Student: What surface does this minibinder cover on its target, 50S ribosomal protein L5?

Target sequence: MKPIQLRRGQEGQSTSFRQAHVLVVYRSDVSLHHITWRATAGAVEDETLIADAIAWLVGDPELVDIEQTTSYHGSPIHLITGVCKKKQQSLKSLARIGTDNLVKLSSQLEQRFDQNNTLHFRIDIHAFIDGDIVIAQTGQQSTIKCQTKVEVYPGQDSFEQCRKVLEEAMKKVETTDLKNLNGDSTNKSE

Starting binder: DDDEKFLRRIERQKPALARLIRRFRERGNSGKARKFVEWEIDLLLEEAPNDEARKRVLAMRDELFQ

Computed backbone of the complex, before any changes:
């Protein structure tokens, strides 16, 4: 006779069920599949600075690739790409743009979220160098493009899943900002 | 293991952040450089697997600003 209590109650079934249940609760059906940051640096642009910016945005310099190629007119250009394929790190990468930007993206989803469940936006490189993350206007030059794919499962509304991802990113910003930026009430003149 | 992977990540992050700080300083934006680095430090502290890893993250922060 096998001691079911030792194998089933402690190790295999109860622990696996409780861990699976906990994982479902923590994940809450909301995640990013991946995030990509990309820029093209022309001959007069500082490709190393842009690569360092993308390394910060994507969260790890090892995830950054620089490819040199030639423009249509024969000038050298660099294609700089940072890709994160880990769900939690992708969310942390997106959160780096801050609450005001995340709110703006959420208000503009019809423009920015496509039928492949990918959220698109660009940030201003010149503002970045000044320490400000500013979503670029249409047609603006010198930008870093972001493309991030939202996990959407059958039966889910894709726009709602993207809104929920943006809300999760805002929670991440709030935790981080409470340590440094949100606790700085001097910016509010309060 | 996870501890060793985290420590190797810190070793990669330190020179990348140092270059970013230098770039901001070259443009006269030294105060903004601290904001970007502190963001990364806070995220790394959240991910640190133990107190020794947290101490290494804090040491990196101190080295980057000194």
């Amino acid at each position: 006779m096998k001691p079911i209590q030792l194998r089933r109650g402690q190790e295999g079934q109860s622990t696996s069920f409780r861990q699976a249940h906990v994982l479902v609760v923590y994940r809450s059906d909301v995640s990013l599949h991946h995030i990509t940051w990309r820029a093209t640096a022309g001959a007069v642009e500082d490709e190393t600075l842009i690569a360092d910016a993308i390394a910060w945005l994507v969260g790890d310099p090892e995830l950054v690739d620089i490819e040199q190629t030639t423009s249509y007119h024969g000038s050298p250009i660099h294609l700089i790409t940072g890709v994160c394929k880990k769900k939690q790190q992708s969310l942390k990468s997106l959160a780096r743009i801050g609450t005001d930007n995340l709110v703006k993206l959420s208000s503009q989803l019809e423009q920015r979220f496509d039928q492949n469940n990918t959220l698109h936006f660009r940030i201003d490189i010149h503002a970045f160098i000044d320490g400000d993350i500013v979503i670029a206007q249409t047609g603006q030059q010198s930008t870093i493009k972001c493309q991030t794919k939202v996990e959407v499962y059958p039966g889910q509304d894709s726009f709602e899943q993207c809104r929920k991802v943006l809300e999760e990113a805002m929670k991440k910003v709030e935790t981080t900002d409470l340590k440094n930026l949100n606790g700085d009430s001097t910016n509010k003149s309060e | 293991d996870d501890d060793e992977k985290f420590l190797r990540r810190i070793e990669r992050q330190k020179p990348a952040l140092a270059r970013l700080i230098r770039r901001f300083r070259e443009r006269g934006n030294s105060g903004k450089a601290r904001k970007f680095v502190e963001w990364e430090i806070d995220l790394l502290l959240e991910e640190a697997p133990n107190d020794e890893a947290r101490k290494r993250v804090l040491a990196m922060r101190d080295e980057l600003f000194q």

Tutor: Its first two helices lie across several target helices and loops, a mix of nonpolar and charged patches. All structures and effects here come from computation, not experiment.

Student: What happens with the binder mutations Leu43Pro and Glu46Lys together?

Tutor: Predicted affinity falls sharply, and no reliable pose emerges. Proline may disrupt helix 2, while Lys46 puts a positive charge where glutamate paired with target Lys172. Either could be responsible.

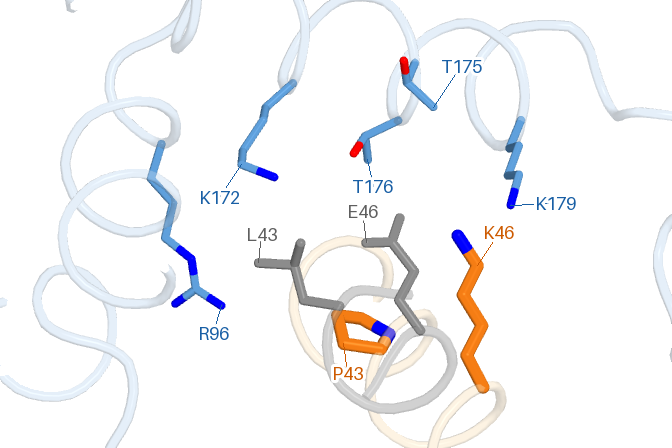
Leu43Pro and Glu46Lys near target Arg96, Lys172 and Thr176, with old side chains gray, new ones orange and target residues blue. In every panel, a dashed line is a polar contact in that particular model; the discussion ignores those that don't recur across predictions.

Student: And Leu20Phe?

Tutor: It ranks far worse, with no dependable placement. Leu20, in helix 1, rests against target Trp56, and a rigid ring may not fit that space.

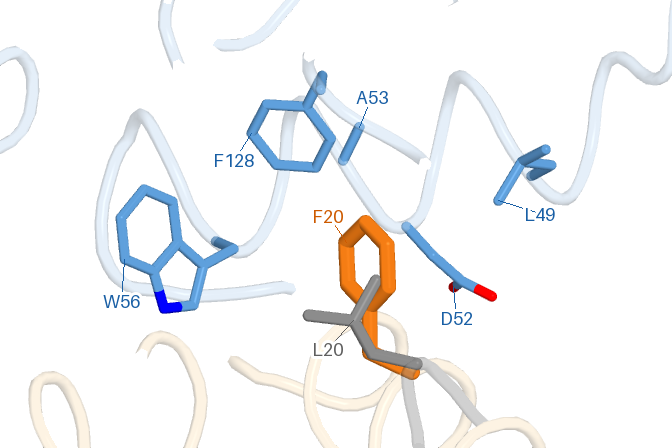
Leu20Phe laid onto the parent's pose, near target Asp52, Trp56 and Phe128.

Student: What about Lys35Val?

Tutor: This variant is predicted to bind worse. Lys35 reaches from helix 2 to target Leu181, whereas the shorter valine makes no lasting contact.

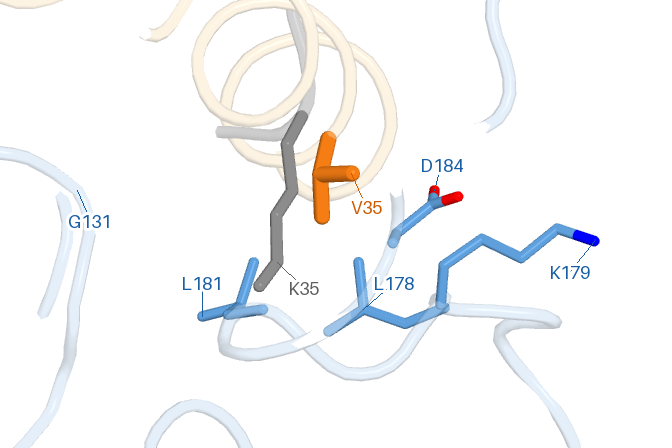
Lys35Val near target Lys179 and Leu181.

Student: How does Phe65Ile fare?

Tutor: It ranks better and becomes the parent sequence. Neither residue, in the binder's tail, touches the target consistently. Binder Leu20 gains target Phe128 and binder Trp39 loses target Trp56, but these distant shifts don't clearly explain the gain.

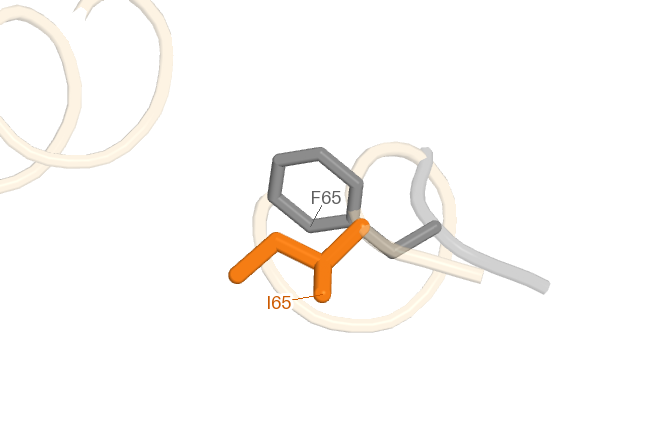
Phe65Ile, with no target residue close enough to draw.

Student: What do Trp39Phe and Glu40Trp do together?

Tutor: Predicted affinity decreases greatly, leaving the pose uncertain. In helix 2, Trp39 lay against target Ala95, Arg96, Val173 and Thr176, and Glu40 formed a salt bridge with that arginine. Tryptophan cannot keep the bridge, though this pair doesn't separate the mutations.

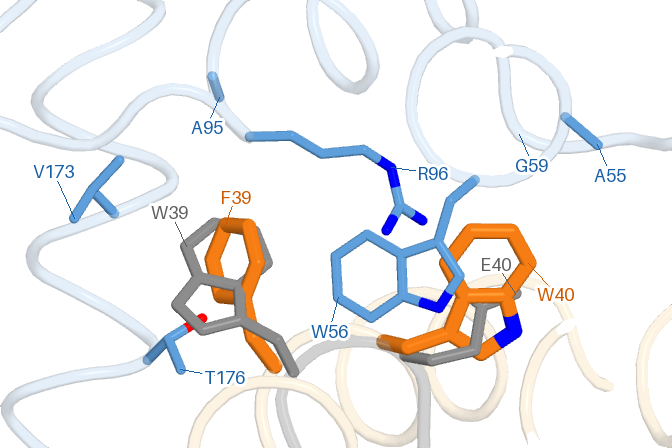
Trp39Phe and Glu40Trp near target Trp56, Ala95 and Arg96.

Student: And Leu20Ile with Trp39Ala?

Tutor: The variant ranks far worse. Ile20 meets target Asp52 instead of Trp56 and Phe128. Ala39 has a backbone hydrogen bond to target Arg96 but none of the tryptophan's packing. Lost nonpolar contact at either site could explain it.

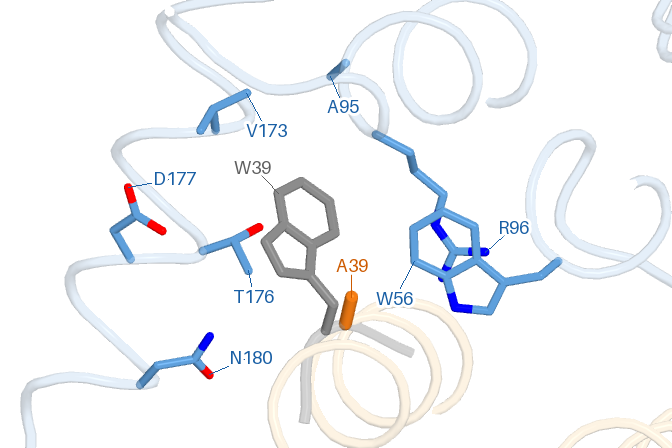
Trp39Ala near target Ala95, Arg96, Val173 and Thr176.

Student: What about Asn29Arg?

Tutor: It is predicted to bind much worse, without a trustworthy pose. Asn29, in the loop between helices 1 and 2, hydrogen-bonds to the backbone of target Asp130. Arginine may not reproduce that short link here.

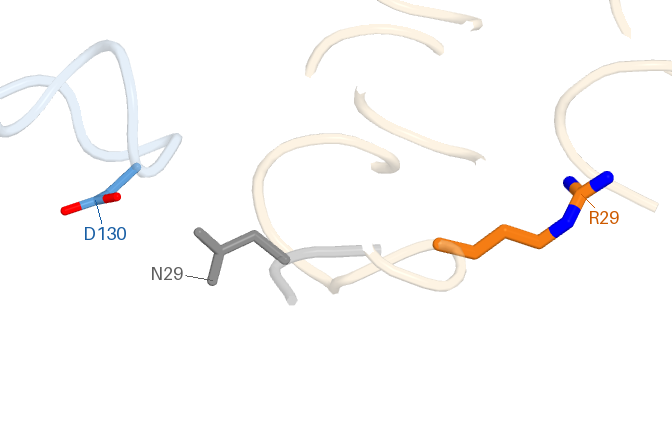
Asn29Arg laid onto the parent's pose, beside target Asp130.

Student: And Arg9Tyr?

Tutor: Predicted affinity falls steeply, and the placement becomes unreliable. Arg9, in helix 1, hydrogen-bonds to the backbone of target Gly59 and lies against Asp60. A neutral ring probably suits that acidic loop less well.

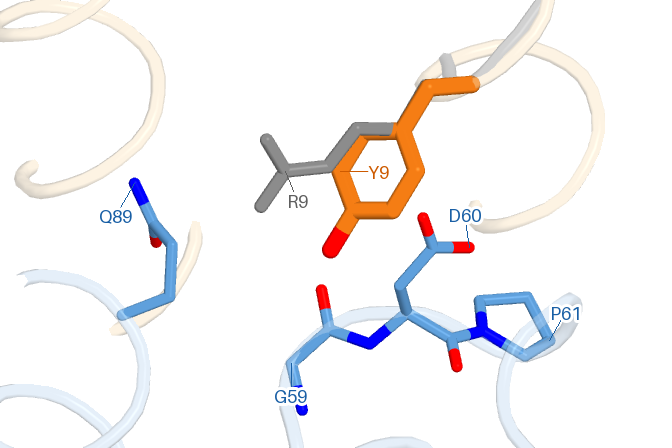
Arg9Tyr laid onto the parent's pose, near target Gly59 and Asp60.

Student: What does Trp39Phe do alone?

Tutor: Predicted affinity increases, so it joins the parent sequence. Phenylalanine keeps target Ala95, Arg96 and Thr176 while giving up Val173, and the smaller side chain may fit more easily. This points to Glu40Trp as the problem in the earlier pair.

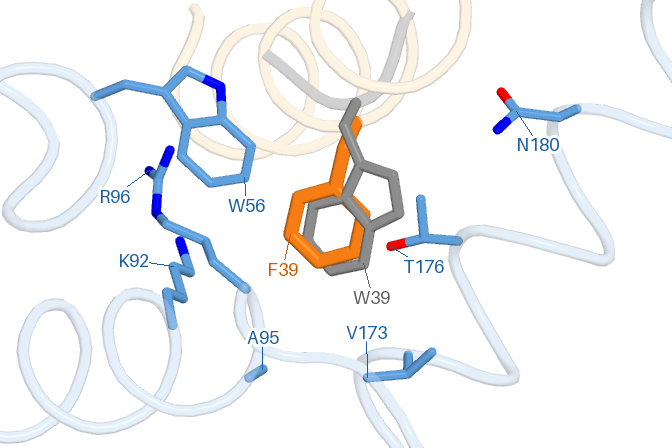
Trp39Phe near target Ala95, Arg96, Val173 and Thr176.

Student: How about Glu40Gln?

Tutor: It ranks far worse. Glutamine hydrogen-bonds to target Arg96 and the Gly59 backbone, but the salt bridge is gone, as are those from binder Arg12 to target Asp60 and binder Glu46 to target Lys172. Since the shape barely changes, the negative charge seems to matter.

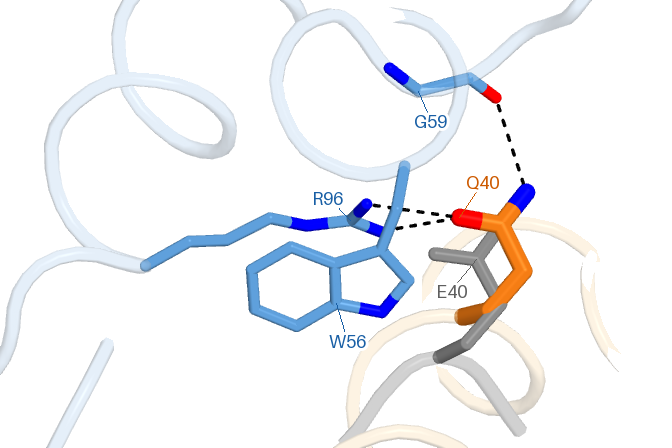
Glu40Gln near target Trp56, Gly59 and Arg96.

Student: And Phe24His with Asn29Arg?

Tutor: This variant is predicted to bind far worse. Phe24, in helix 1, covered target Phe128, Ile129 and Gly131; histidine instead hydrogen-bonds to the backbone of the first two. Arg29 touches target Asp130 without asparagine's hydrogen bond. Polarity may suit that greasy patch poorly, but Asn29Arg was already costly alone.

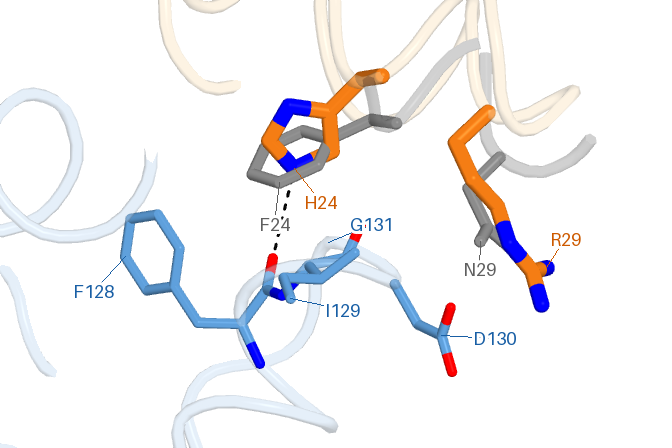
Phe24His and Asn29Arg beside target Phe128, Ile129, Asp130 and Gly131.

Student: What about Phe39Gln?

Tutor: Predicted affinity is about unchanged, and the parent sequence keeps phenylalanine. Gln39 trades the ring's contacts for packing on target Trp56 and a backbone hydrogen bond to Arg96. Apparently this position needn't be aromatic.

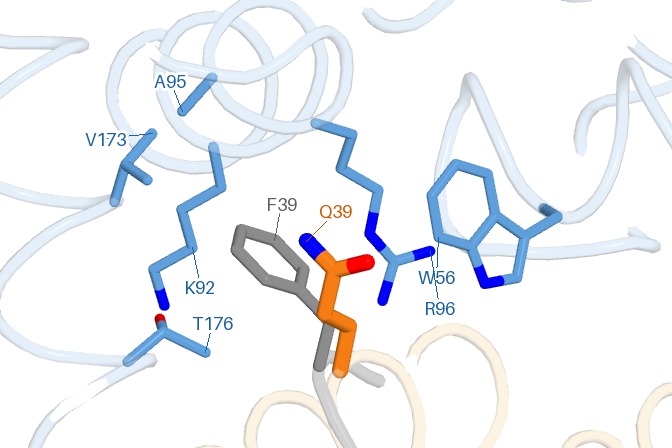
Phe39Gln near target Trp56, Ala95, Arg96 and Thr176.

Student: And Leu20Gln?

Tutor: Predicted affinity decreases sharply. Glutamine abandons target Trp56 and Phe128 to hydrogen-bond with the Ile129 backbone, and the binder shifts position. Together with the phenylalanine result, this suggests the site needs both leucine's shape and its nonpolar character.

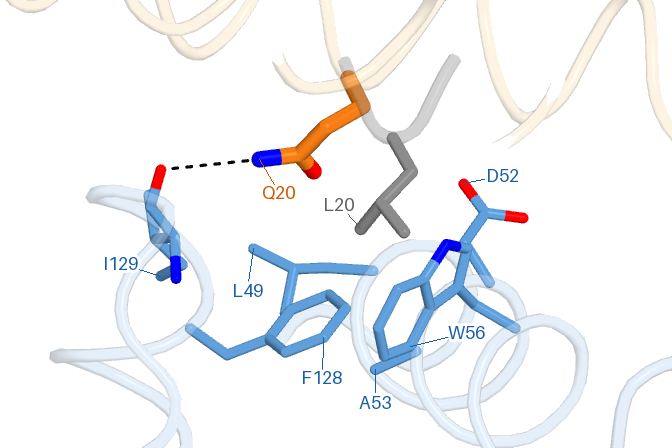
Leu20Gln near target Trp56, Phe128 and Ile129.

Student: How does Arg27Tyr rank?

Tutor: Far worse. Both side chains, at the end of helix 1, lean on target Ile129, but only arginine forms a salt bridge with Asp130. Binder Arg9 also loses its bond to target Gly59. Packing alone seems insufficient here.

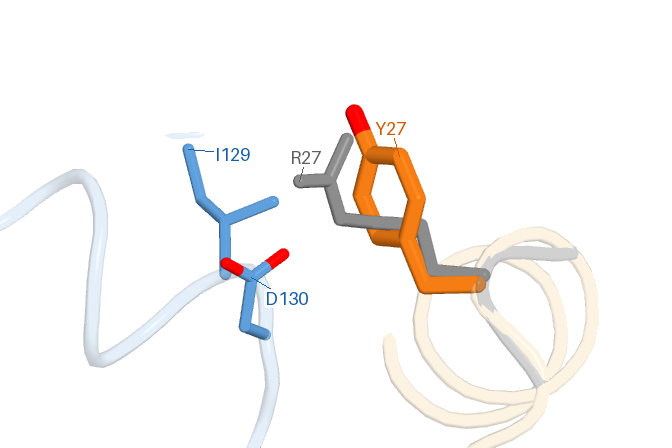
Arg27Tyr beside target Ile129 and Asp130.

Student: What about Ala16Val with Glu38Asn?

Tutor: Predicted affinity rises, and both enter the parent sequence. Ala16, in helix 1, only grazed target Asp52 and Pro61; valine sits against both and Ala55. Binder Gln13 gains a hydrogen bond to that alanine's backbone. Position 38, in helix 2, just brushes target Asn180 either way. Valine filling a gap is plausible, but neither mutation is tested alone.

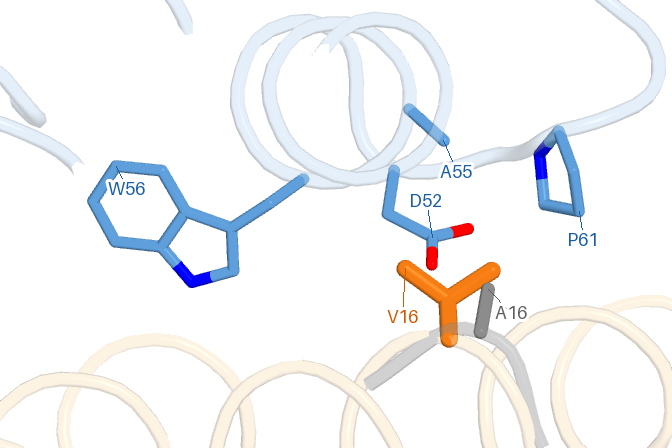
Ala16Val near target Asp52, Ala55 and Pro61.

Student: And Lys55Arg?

Tutor: It ranks about the same and isn't kept. This helix 3 position stays positive and has no persistent target contact with either residue.

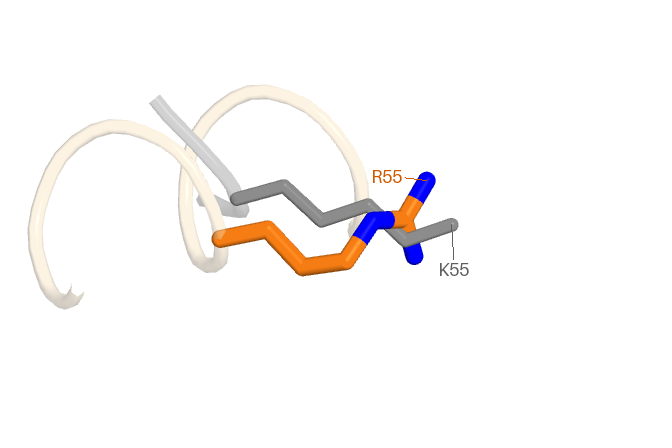
Lys55Arg, with no target residue within drawing range.

Student: What happens with Gln13Met and Asn29Arg?

Tutor: Predicted affinity holds roughly steady, so the parent sequence stays. Met13, in helix 1, loses the hydrogen bond to target Ala55 but lies along Gly59, Asp60 and Pro61. Arg29 again lacks the backbone bond to target Asp130, yet now forms a salt bridge with Asp132. Its earlier cost evidently depends on context, though what offsets it is unclear.

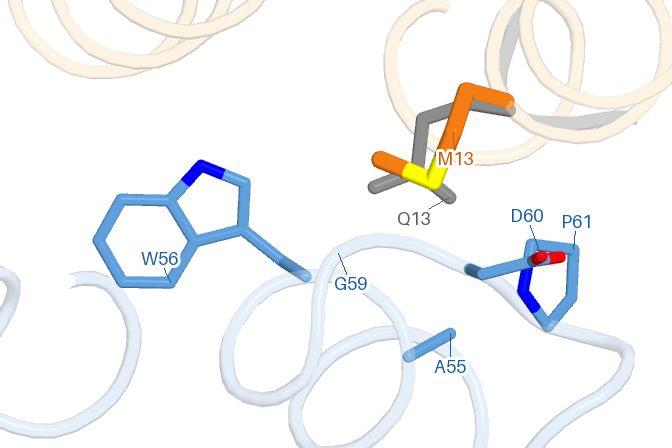
Gln13Met near target Ala55, Gly59, Asp60 and Pro61.

Student: Which design is best overall?

Tutor: The one carrying Ala16Val, Glu38Asn, Trp39Phe and Phe65Ile. It is predicted to bind far better than the start, with a confidently modelled interface.

Final binder: DDDEKFLRRIERQKPVLARLIRRFRERGNSGKARKFVNFEIDLLLEEAPNDEARKRVLAMRDELIQ

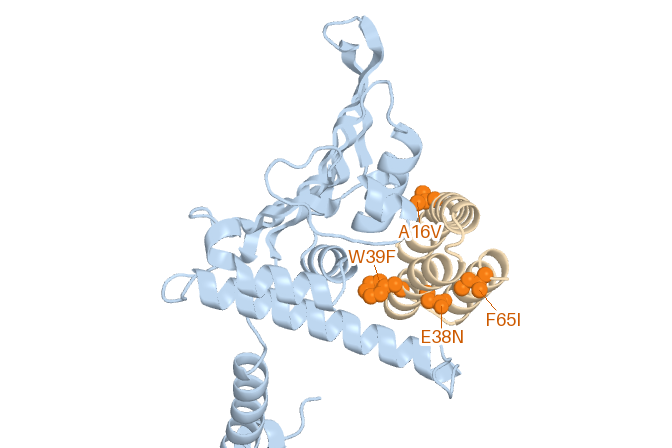
The final complex, with the target pale blue, the binder pale orange and side chains changed from the start as orange spheres.

Student: So what does this target want from a binder?

Tutor: The predictions favor a snug nonpolar center. Binder Leu20 and Phe36 meet target Trp56, Phe24 covers target Phe128 and Ile129, and Val16 sits by target Ala55 and Pro61. At binder position 39, phenylalanine or glutamine is preferred over tryptophan.

Around that center, they favor complementary charges. Binder Arg9, Arg12, Arg19, Arg23, Arg27 and Lys32 face the target's acidic patches. Binder Glu40 pairs with target Arg96, and Glu46 and Glu47 serve the lysine patch of target Lys92 and Lys172. Some of these roles rest on modelled contacts alone.

On the binder, they argue against losing the charge at 40, tyrosine at 9 or 27, an aromatic or polar residue at 20, valine at 35, and probably proline within helix 2. Asparagine is the safer choice at 29. A new hydrogen bond is not expected to make up reliably for lost packing or a lost salt bridge.